User: The target is small ribosomal subunit protein bS20 from Mycoplasmopsis synoviae, and the binder is a nanobody.

Target sequence: MANIKSKIKNISRIETARVKNAAIKSRVKKAIRKAREAILENSPKAQELVNKAHHEIGKAVSKGVMHLNKGARKSSRLDLFYNKTKTQ

Starting nanobody: QVQLQESGGGLVQPGGSLRLSCAASGTISSNSYMGWYRQAPGKERELVASILSSGTANYAESVEGRFTISRDNVKNTLYLQMNSLKPEDTAMYYCRDMFGSSWGQGTQVTVSS

Here is the predicted structure of the unmutated complex.
């Protein structure tokens, strides 16, 4: 019976980590989407939302949820998208 | 809590060259992502170039082939070599730790004949 309780605790620990990592990924995806929408709408909040997206990407990289190269690509692509769109 | 200080700006003629430096105080992570932005009068800041600690770099289309970003991880220094400068490159140039919130104070680059 002790092995069953230890296995249940290990499963709970794994599930907690998976939920936290998914939440971090979801925050990044949402932040990028909101920034891109604001850019396309010429919203005065566009720069604020771009900064928030960079911050969320940085948190995901720092916590090991997202690889550095992936985070860097997402950040640079967002900024370059903003550059091209606001040149009008 | 990284503090950034740019230097190397100035007045140059079209076709000239400048090398910008960004000194970072404090500890920079080996996984840091650094970049240069610029802001021309009446415009918003735009990304010019970015670089990973590995040396992998990305450039804005308008500067690719003319500008080279580099970093010295031992000296905690970021560089931007700007060649074949054009009047449209006139702007305040800013260094940034892109995953953090740290910006430098800027260095002015003016290209005029």
């Amino acid at each position: 019976m002790a092995n069953i309780k230890s296995k249940i605790k290990n499963i709970s620990r794994i599930e907690t980590a998976r939920v936290k990592n998914a939440a971090i990924k979801s925050r990044v995806k949402k932040a990028i989407r909101k920034a891109r929408e604001a850019i396309l709408e010429n919203s005065p909040k566009a720069q604020e939302l771009v900064n928030k997206a960079h911050h969320e990407i940085g948190k995901a990289v720092s916590k090991g949820v997202m690889h550095l190269n992936k985070g860097a690509r997402k950040s640079s692509r967002l900024d370059l998208f903003y550059n091209k769109t606001k040149t009008q | 809590q990284v503090q950034l200080q740019e230097s190397g700006g100035g007045l140059v003629q079209p076709g000239g060259s400048l090398r910008l430096s960004c000194a970072a105080s404090g500890t920079i992570s080996s996984n840091s992502y650094m970049g240069w932005y610029r802001q021309a009068p009446g415009k918003e800041r735009e990304l010019v170039a970015s670089i990973l600690s590995s040396g992998t770099a990305n450039y804005a289309e308008s500067v690719e082939g003319r500008f080279t970003i580099s970093r010295d991880n031992v000296k905690n220094t970021l560089y931007l070599q700007m060649n074949s400068l054009k009047p449209e490159d006139t702007a305040m140039y800013y260094c940034r730790d892109m995953f953090g919130s740290s910006w430098g104070q800027g260095t002015q680059v003016t290209v005029s004949s």

Where does the nanobody sit?

Reply: On a helical surface in the target's C-terminal half. All structures and effects on binding here are computed predictions, not measurements. Numbering is sequential along each chain, with no antibody scheme.

In the nanobody's CDR1 loop, N31 touches target L68, and Y33 meets target S75 and S76. Framework L47 rests on target D79, and L52 in CDR2 on target A72. F99 in CDR3 lies against target I57, G58, L68, G71 and A72.

User: Each round makes one mutation in the best nanobody so far, the parent. Which way does affinity move with L52P?

Reply: Upward, in the prediction, so L52P is carried forward. Proline keeps leucine's contact with target A72 and adds L68, while binder N58 gains a contact with target S76. The compact ring may fit this nonpolar patch better, or may steady CDR2.

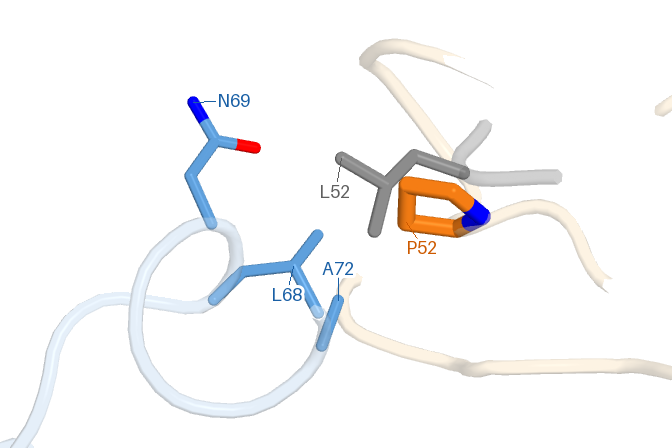
L52P beside target L68, N69 and A72, with the old side chain gray, the new one orange and target residues blue. Here and below, any dashes link polar atoms that lie close in one sampled model; the text counts only contacts that most of the models share.

User: What happens to binding in the S30R variant?

Reply: It likely stays put, and the parent is kept. Neither serine nor the long, positive arginine makes a lasting target contact from this CDR1 position.

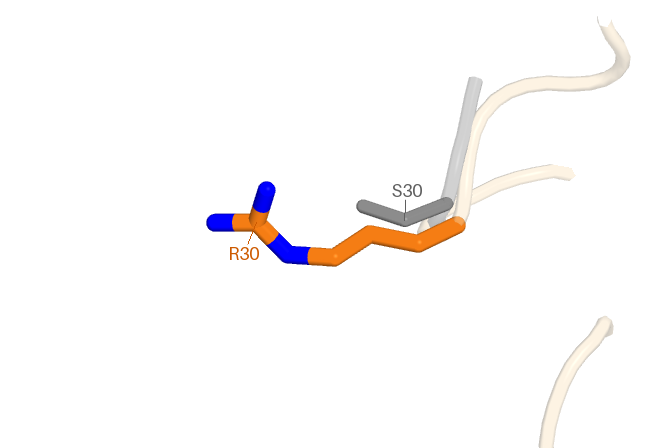
S30R, with no target residue close enough to draw.

User: How does T56D compare with the parent in affinity?

Reply: It is predicted to match the parent closely and is not adopted. Threonine and aspartate both lack a steady target partner here in CDR2, so the added charge apparently has little to act on.

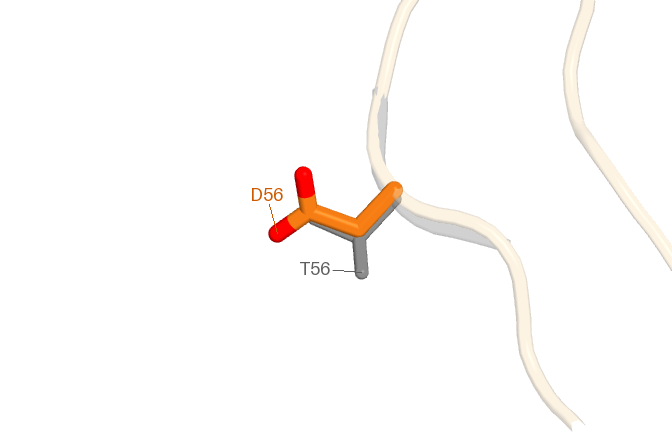
T56D, with no target residue within drawing range.

User: Say what N58E does to the interaction.

Reply: It loosens the modelled interaction, so the parent stands. In CDR2, asparagine rests against target S76. Glutamate hydrogen-bonds to that serine and forms a salt bridge with target R77, while binder Y33 also picks up target S76. These gains do not explain the loss, though pulling a charged group out of water may cost more than they repay.

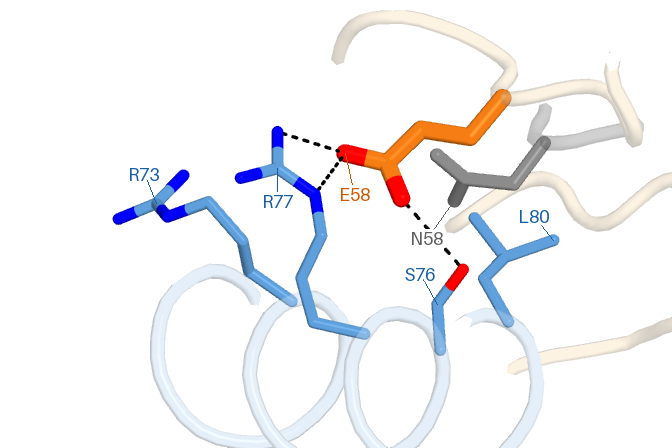
N58E with target R73, S76, R77 and L80.

User: What's F99W likely to do to binding?

Reply: Likely enhance it, and F99W joins L52P in the parent. Phenylalanine covers target I57, G58, V61, L68 and G71. Tryptophan keeps them all, extends to H54 and A72, and hydrogen-bonds to S75. The target's glycines probably leave room for a broad ring among the nonpolar side chains, and the indole NH offers a donor that phenylalanine lacks.

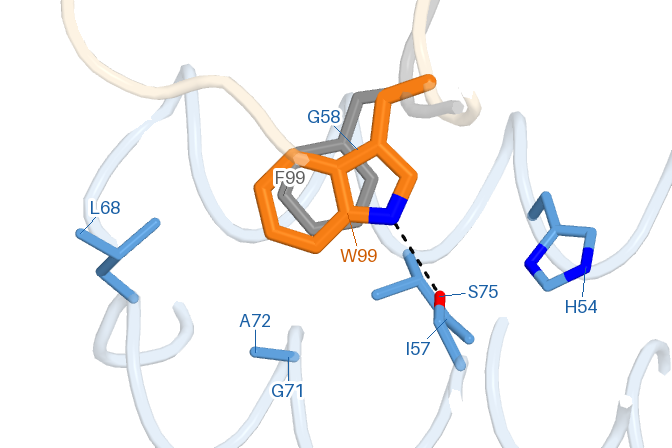
F99W with target H54, I57, G58, L68, G71, A72 and S75.

User: Which direction does affinity take with W99Y?

Reply: Sharply downward, by prediction, so tryptophan stays. Tyrosine still meets target H54, I57 and G58 and makes hydrogen bonds involving H55, G71 and S75, but gives up V61, L68 and A72. The nanobody shifts: its M98 reaches target H54, while its Y33 loses target A72 and its Y37 loses a hydrogen bond to target D79. Extra polar bonds seem a poor substitute for broad nonpolar coverage.

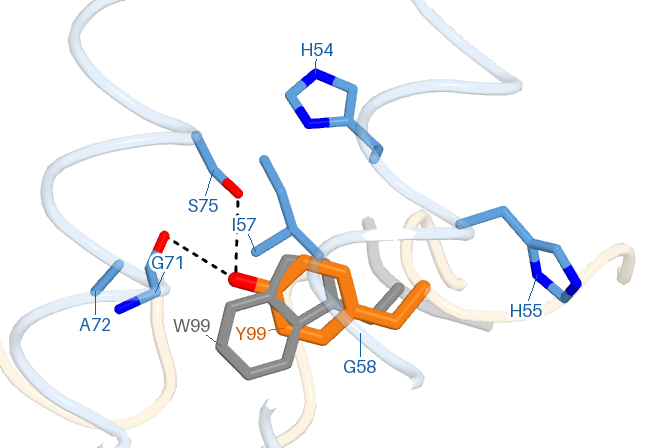
W99Y with target H54, H55, I57, G58, G71, A72 and S75.

User: What happens to binding with S54T?

Reply: It likely holds level, leaving the parent unchanged. This CDR2 serine only grazes target L68 and N69, and threonine does the same despite its extra methyl group.

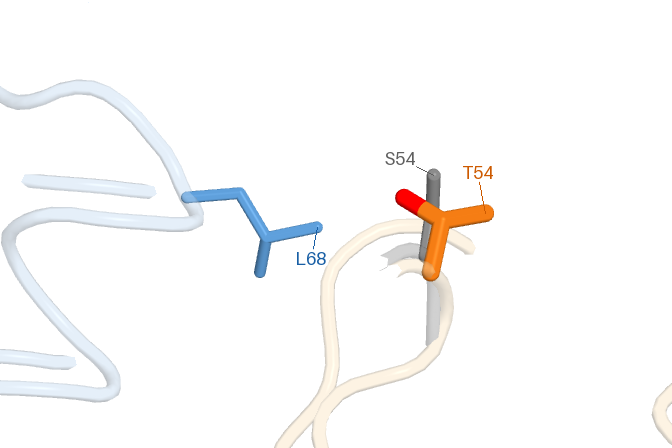
S54T beside target L68.

User: How does the S54W variant compare with the parent?

Reply: Its expected affinity is about the same, so serine remains. Tryptophan turns a glancing approach to target L68 and N69 into direct packing against L68. That contact may be too peripheral to add much.

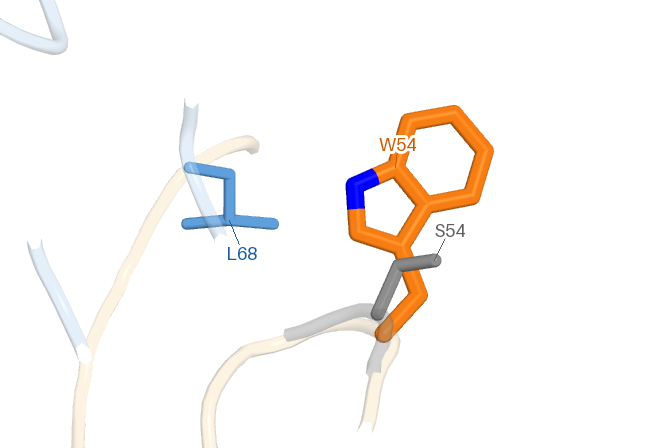
S54W beside target L68.

User: Say what G55F does to the interaction with the target.

Reply: It is predicted to loosen it, and the mutation is dropped. Glycine in CDR2 brushes target N69, whereas phenylalanine finds no lasting partner. So faint a contact hardly explains the decline; the loop may need a backbone shape that glycine adopts more easily.

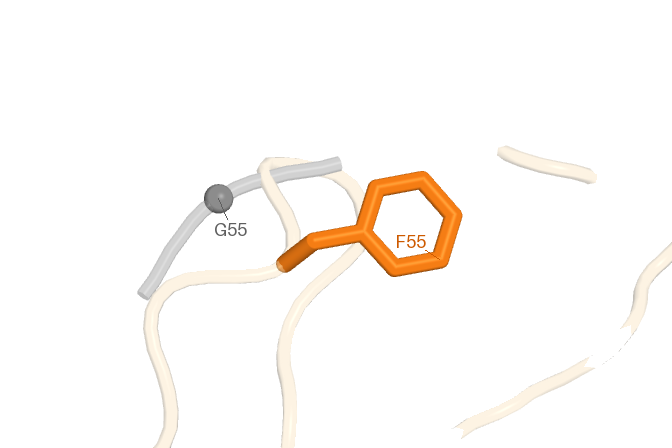
G55F, with the old binder laid onto the new pose and no target residue near enough to draw.

User: What's W99V likely to do to binding?

Reply: Likely diminish it greatly, so the parent keeps W99. With valine the nanobody has no reliably predicted placement, so its contacts cannot be described. A short, branched side chain presumably cannot span the target patch from H54 to A72, and valine's cannot hydrogen-bond to target S75.

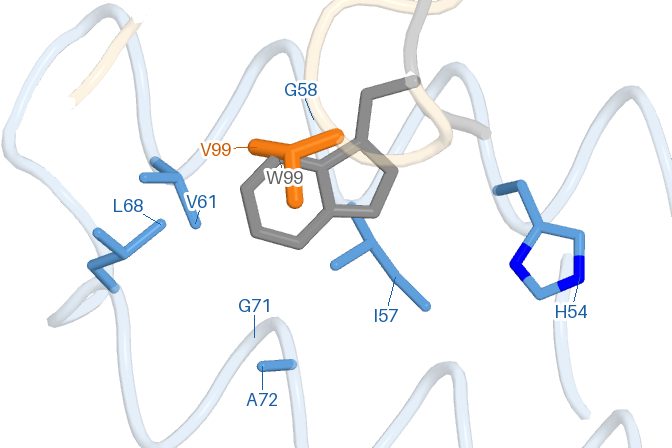
W99V with target H54, I57, G58, V61, L68, G71 and A72.

User: Which way does affinity move with Y33W?

Reply: Steeply downward in the prediction, and the parent stands. Tyrosine lies against target A72 and S75 and hydrogen-bonds to the A72 backbone. Tryptophan touches both, plus target S76, but loses that bond. Elsewhere, binder R96 loses its hydrogen bond to target N51, binder E44 gains a salt bridge with target K86, and binder M98 meets target H54. The larger ring may force the interface into a less favorable fit.

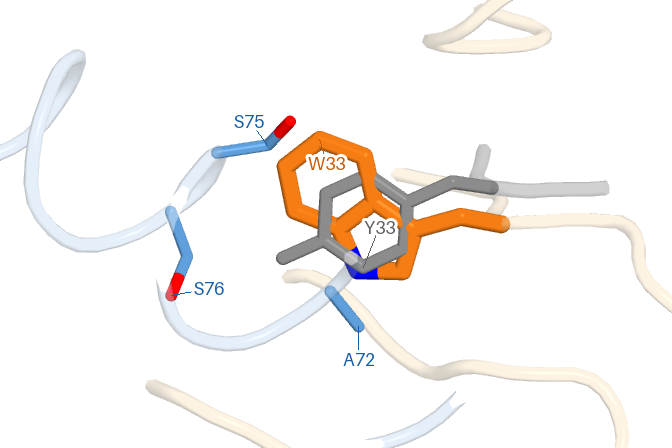
Y33W with target A72, S75 and S76.

User: What happens to binding in the S54A variant?

Reply: It likely stays where it is, as does the parent. Alanine skims target L68 and N69 just as serine does, suggesting that the hydroxyl contributes little.

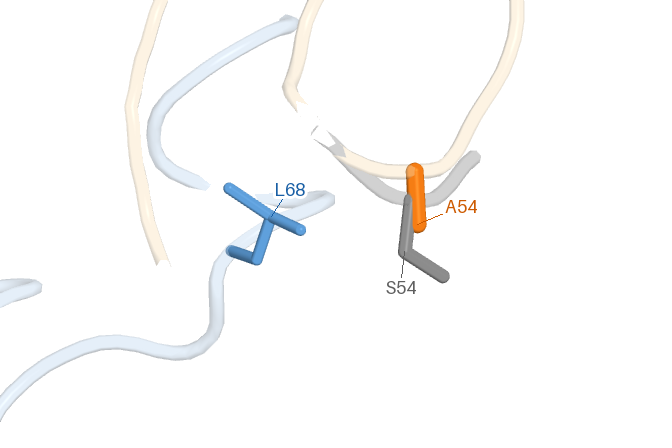
S54A beside target L68.

User: I would like to know how W99T compares with the parent.

Reply: It falls far short in predicted affinity and is discarded. Tryptophan's extensive packing and its bond to target S75 give way to a complex with no dependable arrangement. Threonine is shaped much like valine, and a hydroxyl apparently cannot make up for the missing ring.

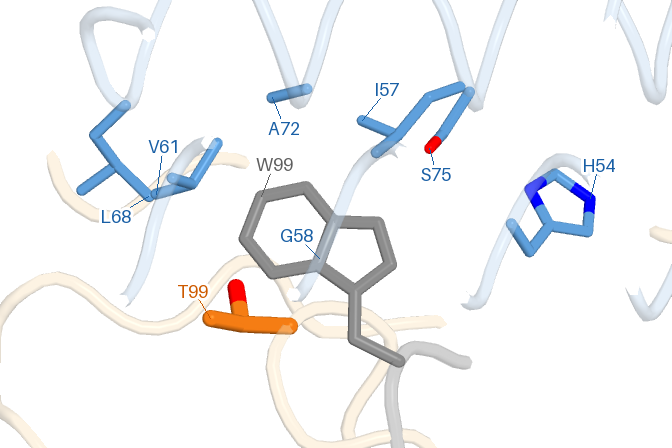
W99T with target H54, I57, G58, V61, L68, A72 and S75.

User: Say what G55N does to the interaction.

Reply: It weakens the computed interaction, so glycine stays. The light touch on target N69 disappears, and asparagine makes no stable contact instead. Since a modest polar residue and a bulky aromatic both do worse, glycine's backbone freedom is a plausible explanation.

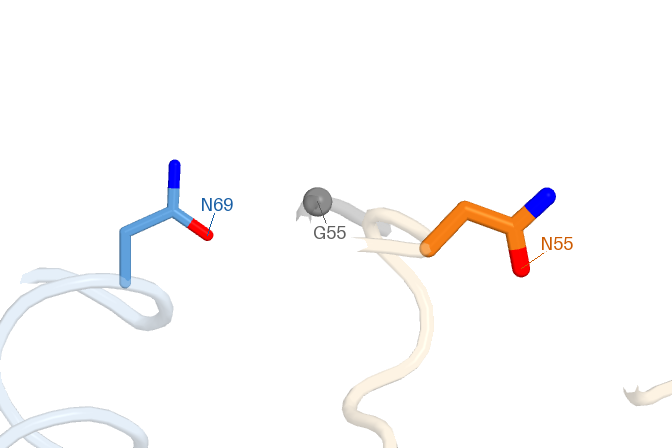
G55N beside target N69.

User: What's N31P likely to do to binding?

Reply: Likely nothing, and this round leaves the parent alone. The CDR1 asparagine now rests on target V61, and proline does too. The loop appears to tolerate the rigid ring without profiting from it.

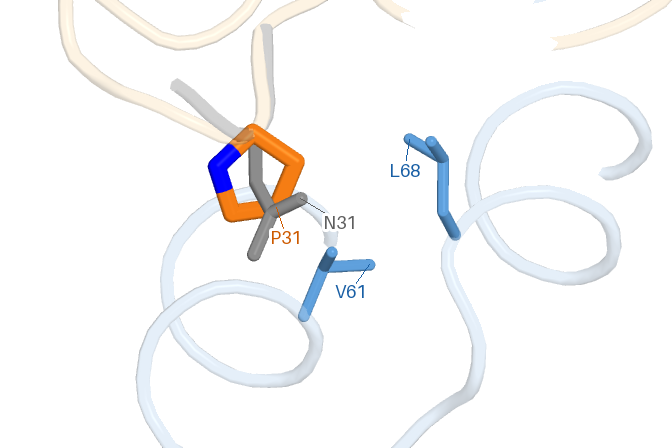
N31P with target V61 and L68.

User: Which direction does affinity move with Y33L?

Reply: Strongly upward, by prediction, and Y33L enters the parent. Leucine stays against target A72 but gives up tyrosine's hydrogen bond to that backbone and its contact with target S75. Meanwhile, binder S50 gains a hydrogen bond to target S76, and binder M98 settles against target S75. A smaller nonpolar residue may let its neighbors approach the helix. Leucine and tryptophan both lose the backbone bond, so size or shape more plausibly explains their opposite outcomes.

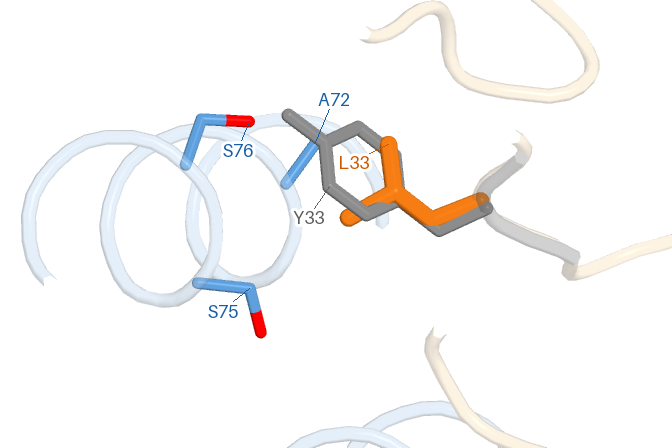
Y33L with target A72, S75 and S76.

User: What happens to binding with N58F?

Reply: It likely stays level, so asparagine is retained. Phenylalanine keeps the contact with target S76 and spreads onto A72 and R73. The contacts do not explain why the wider footprint brings no gain.

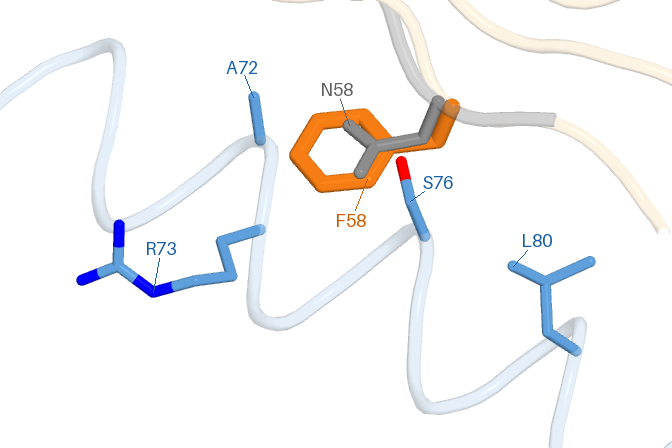
N58F with target A72, R73, S76 and L80.

User: How does N31L compare with the parent in affinity?

Reply: The prediction is a close match, and the parent is kept. Leucine holds asparagine's contact with target V61 and adds L68. Binder P52 and W99 already touch that target leucine, perhaps leaving little to gain.

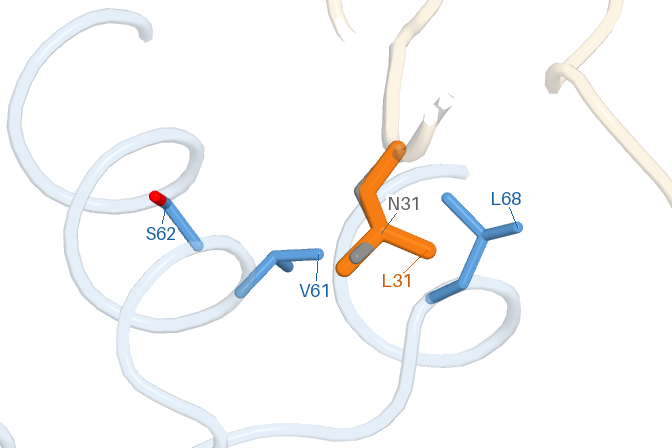
N31L with target V61, S62 and L68.

User: Which design comes out best overall?

Reply: The one carrying L52P, F99W and Y33L. It is predicted to bind far better than the starting nanobody, and its interface is modelled with confidence.

Final nanobody: QVQLQESGGGLVQPGGSLRLSCAASGTISSNSLMGWYRQAPGKERELVASIPSSGTANYAESVEGRFTISRDNVKNTLYLQMNSLKPEDTAMYYCRDMWGSSWGQGTQVTVSS

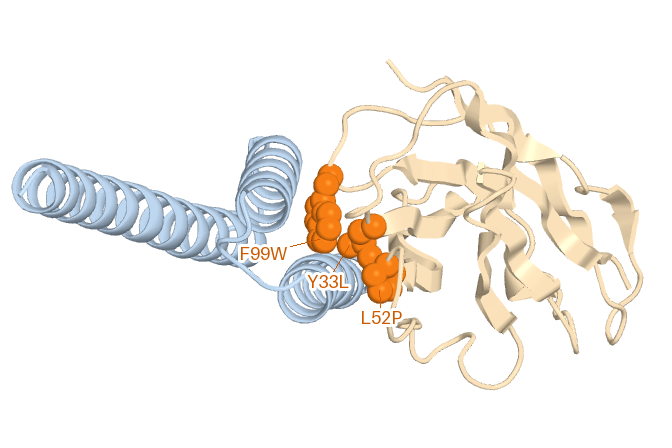
The whole final complex, with the target pale blue, the binder pale orange and the side chains changed by Y33L, L52P and F99W as orange spheres.

User: What does this target want from a binder?

Reply: The predictions favor a broad aromatic anchor with compact nonpolar residues nearby. Binder position 99 does best with tryptophan, which covers target H54, I57, G58, V61, L68, G71 and A72 and hydrogen-bonds to S75. Leucine is favored at binder 33, against target A72, and proline at binder 52, against target L68 and A72.

Polar contacts surround this core: binder Y37, S50 and R96 hydrogen-bond to target D79, S76 and N51 respectively, and binder E61 pairs with target K84. The nanobody's framework also lays L47 across target S76, D79 and L80. None of these binder positions is varied, so their preferences remain open.

On the binder, the predictions argue against tyrosine or small branched residues at 99, tryptophan at 33, glutamate at 58 and replacing glycine at 55. The mutations tried at 30, 31, 54 and 56 make little difference. Added contacts alone do not reliably improve predicted binding; the favored designs keep the tryptophan anchor and appear to leave its neighbors room to sit close against the target.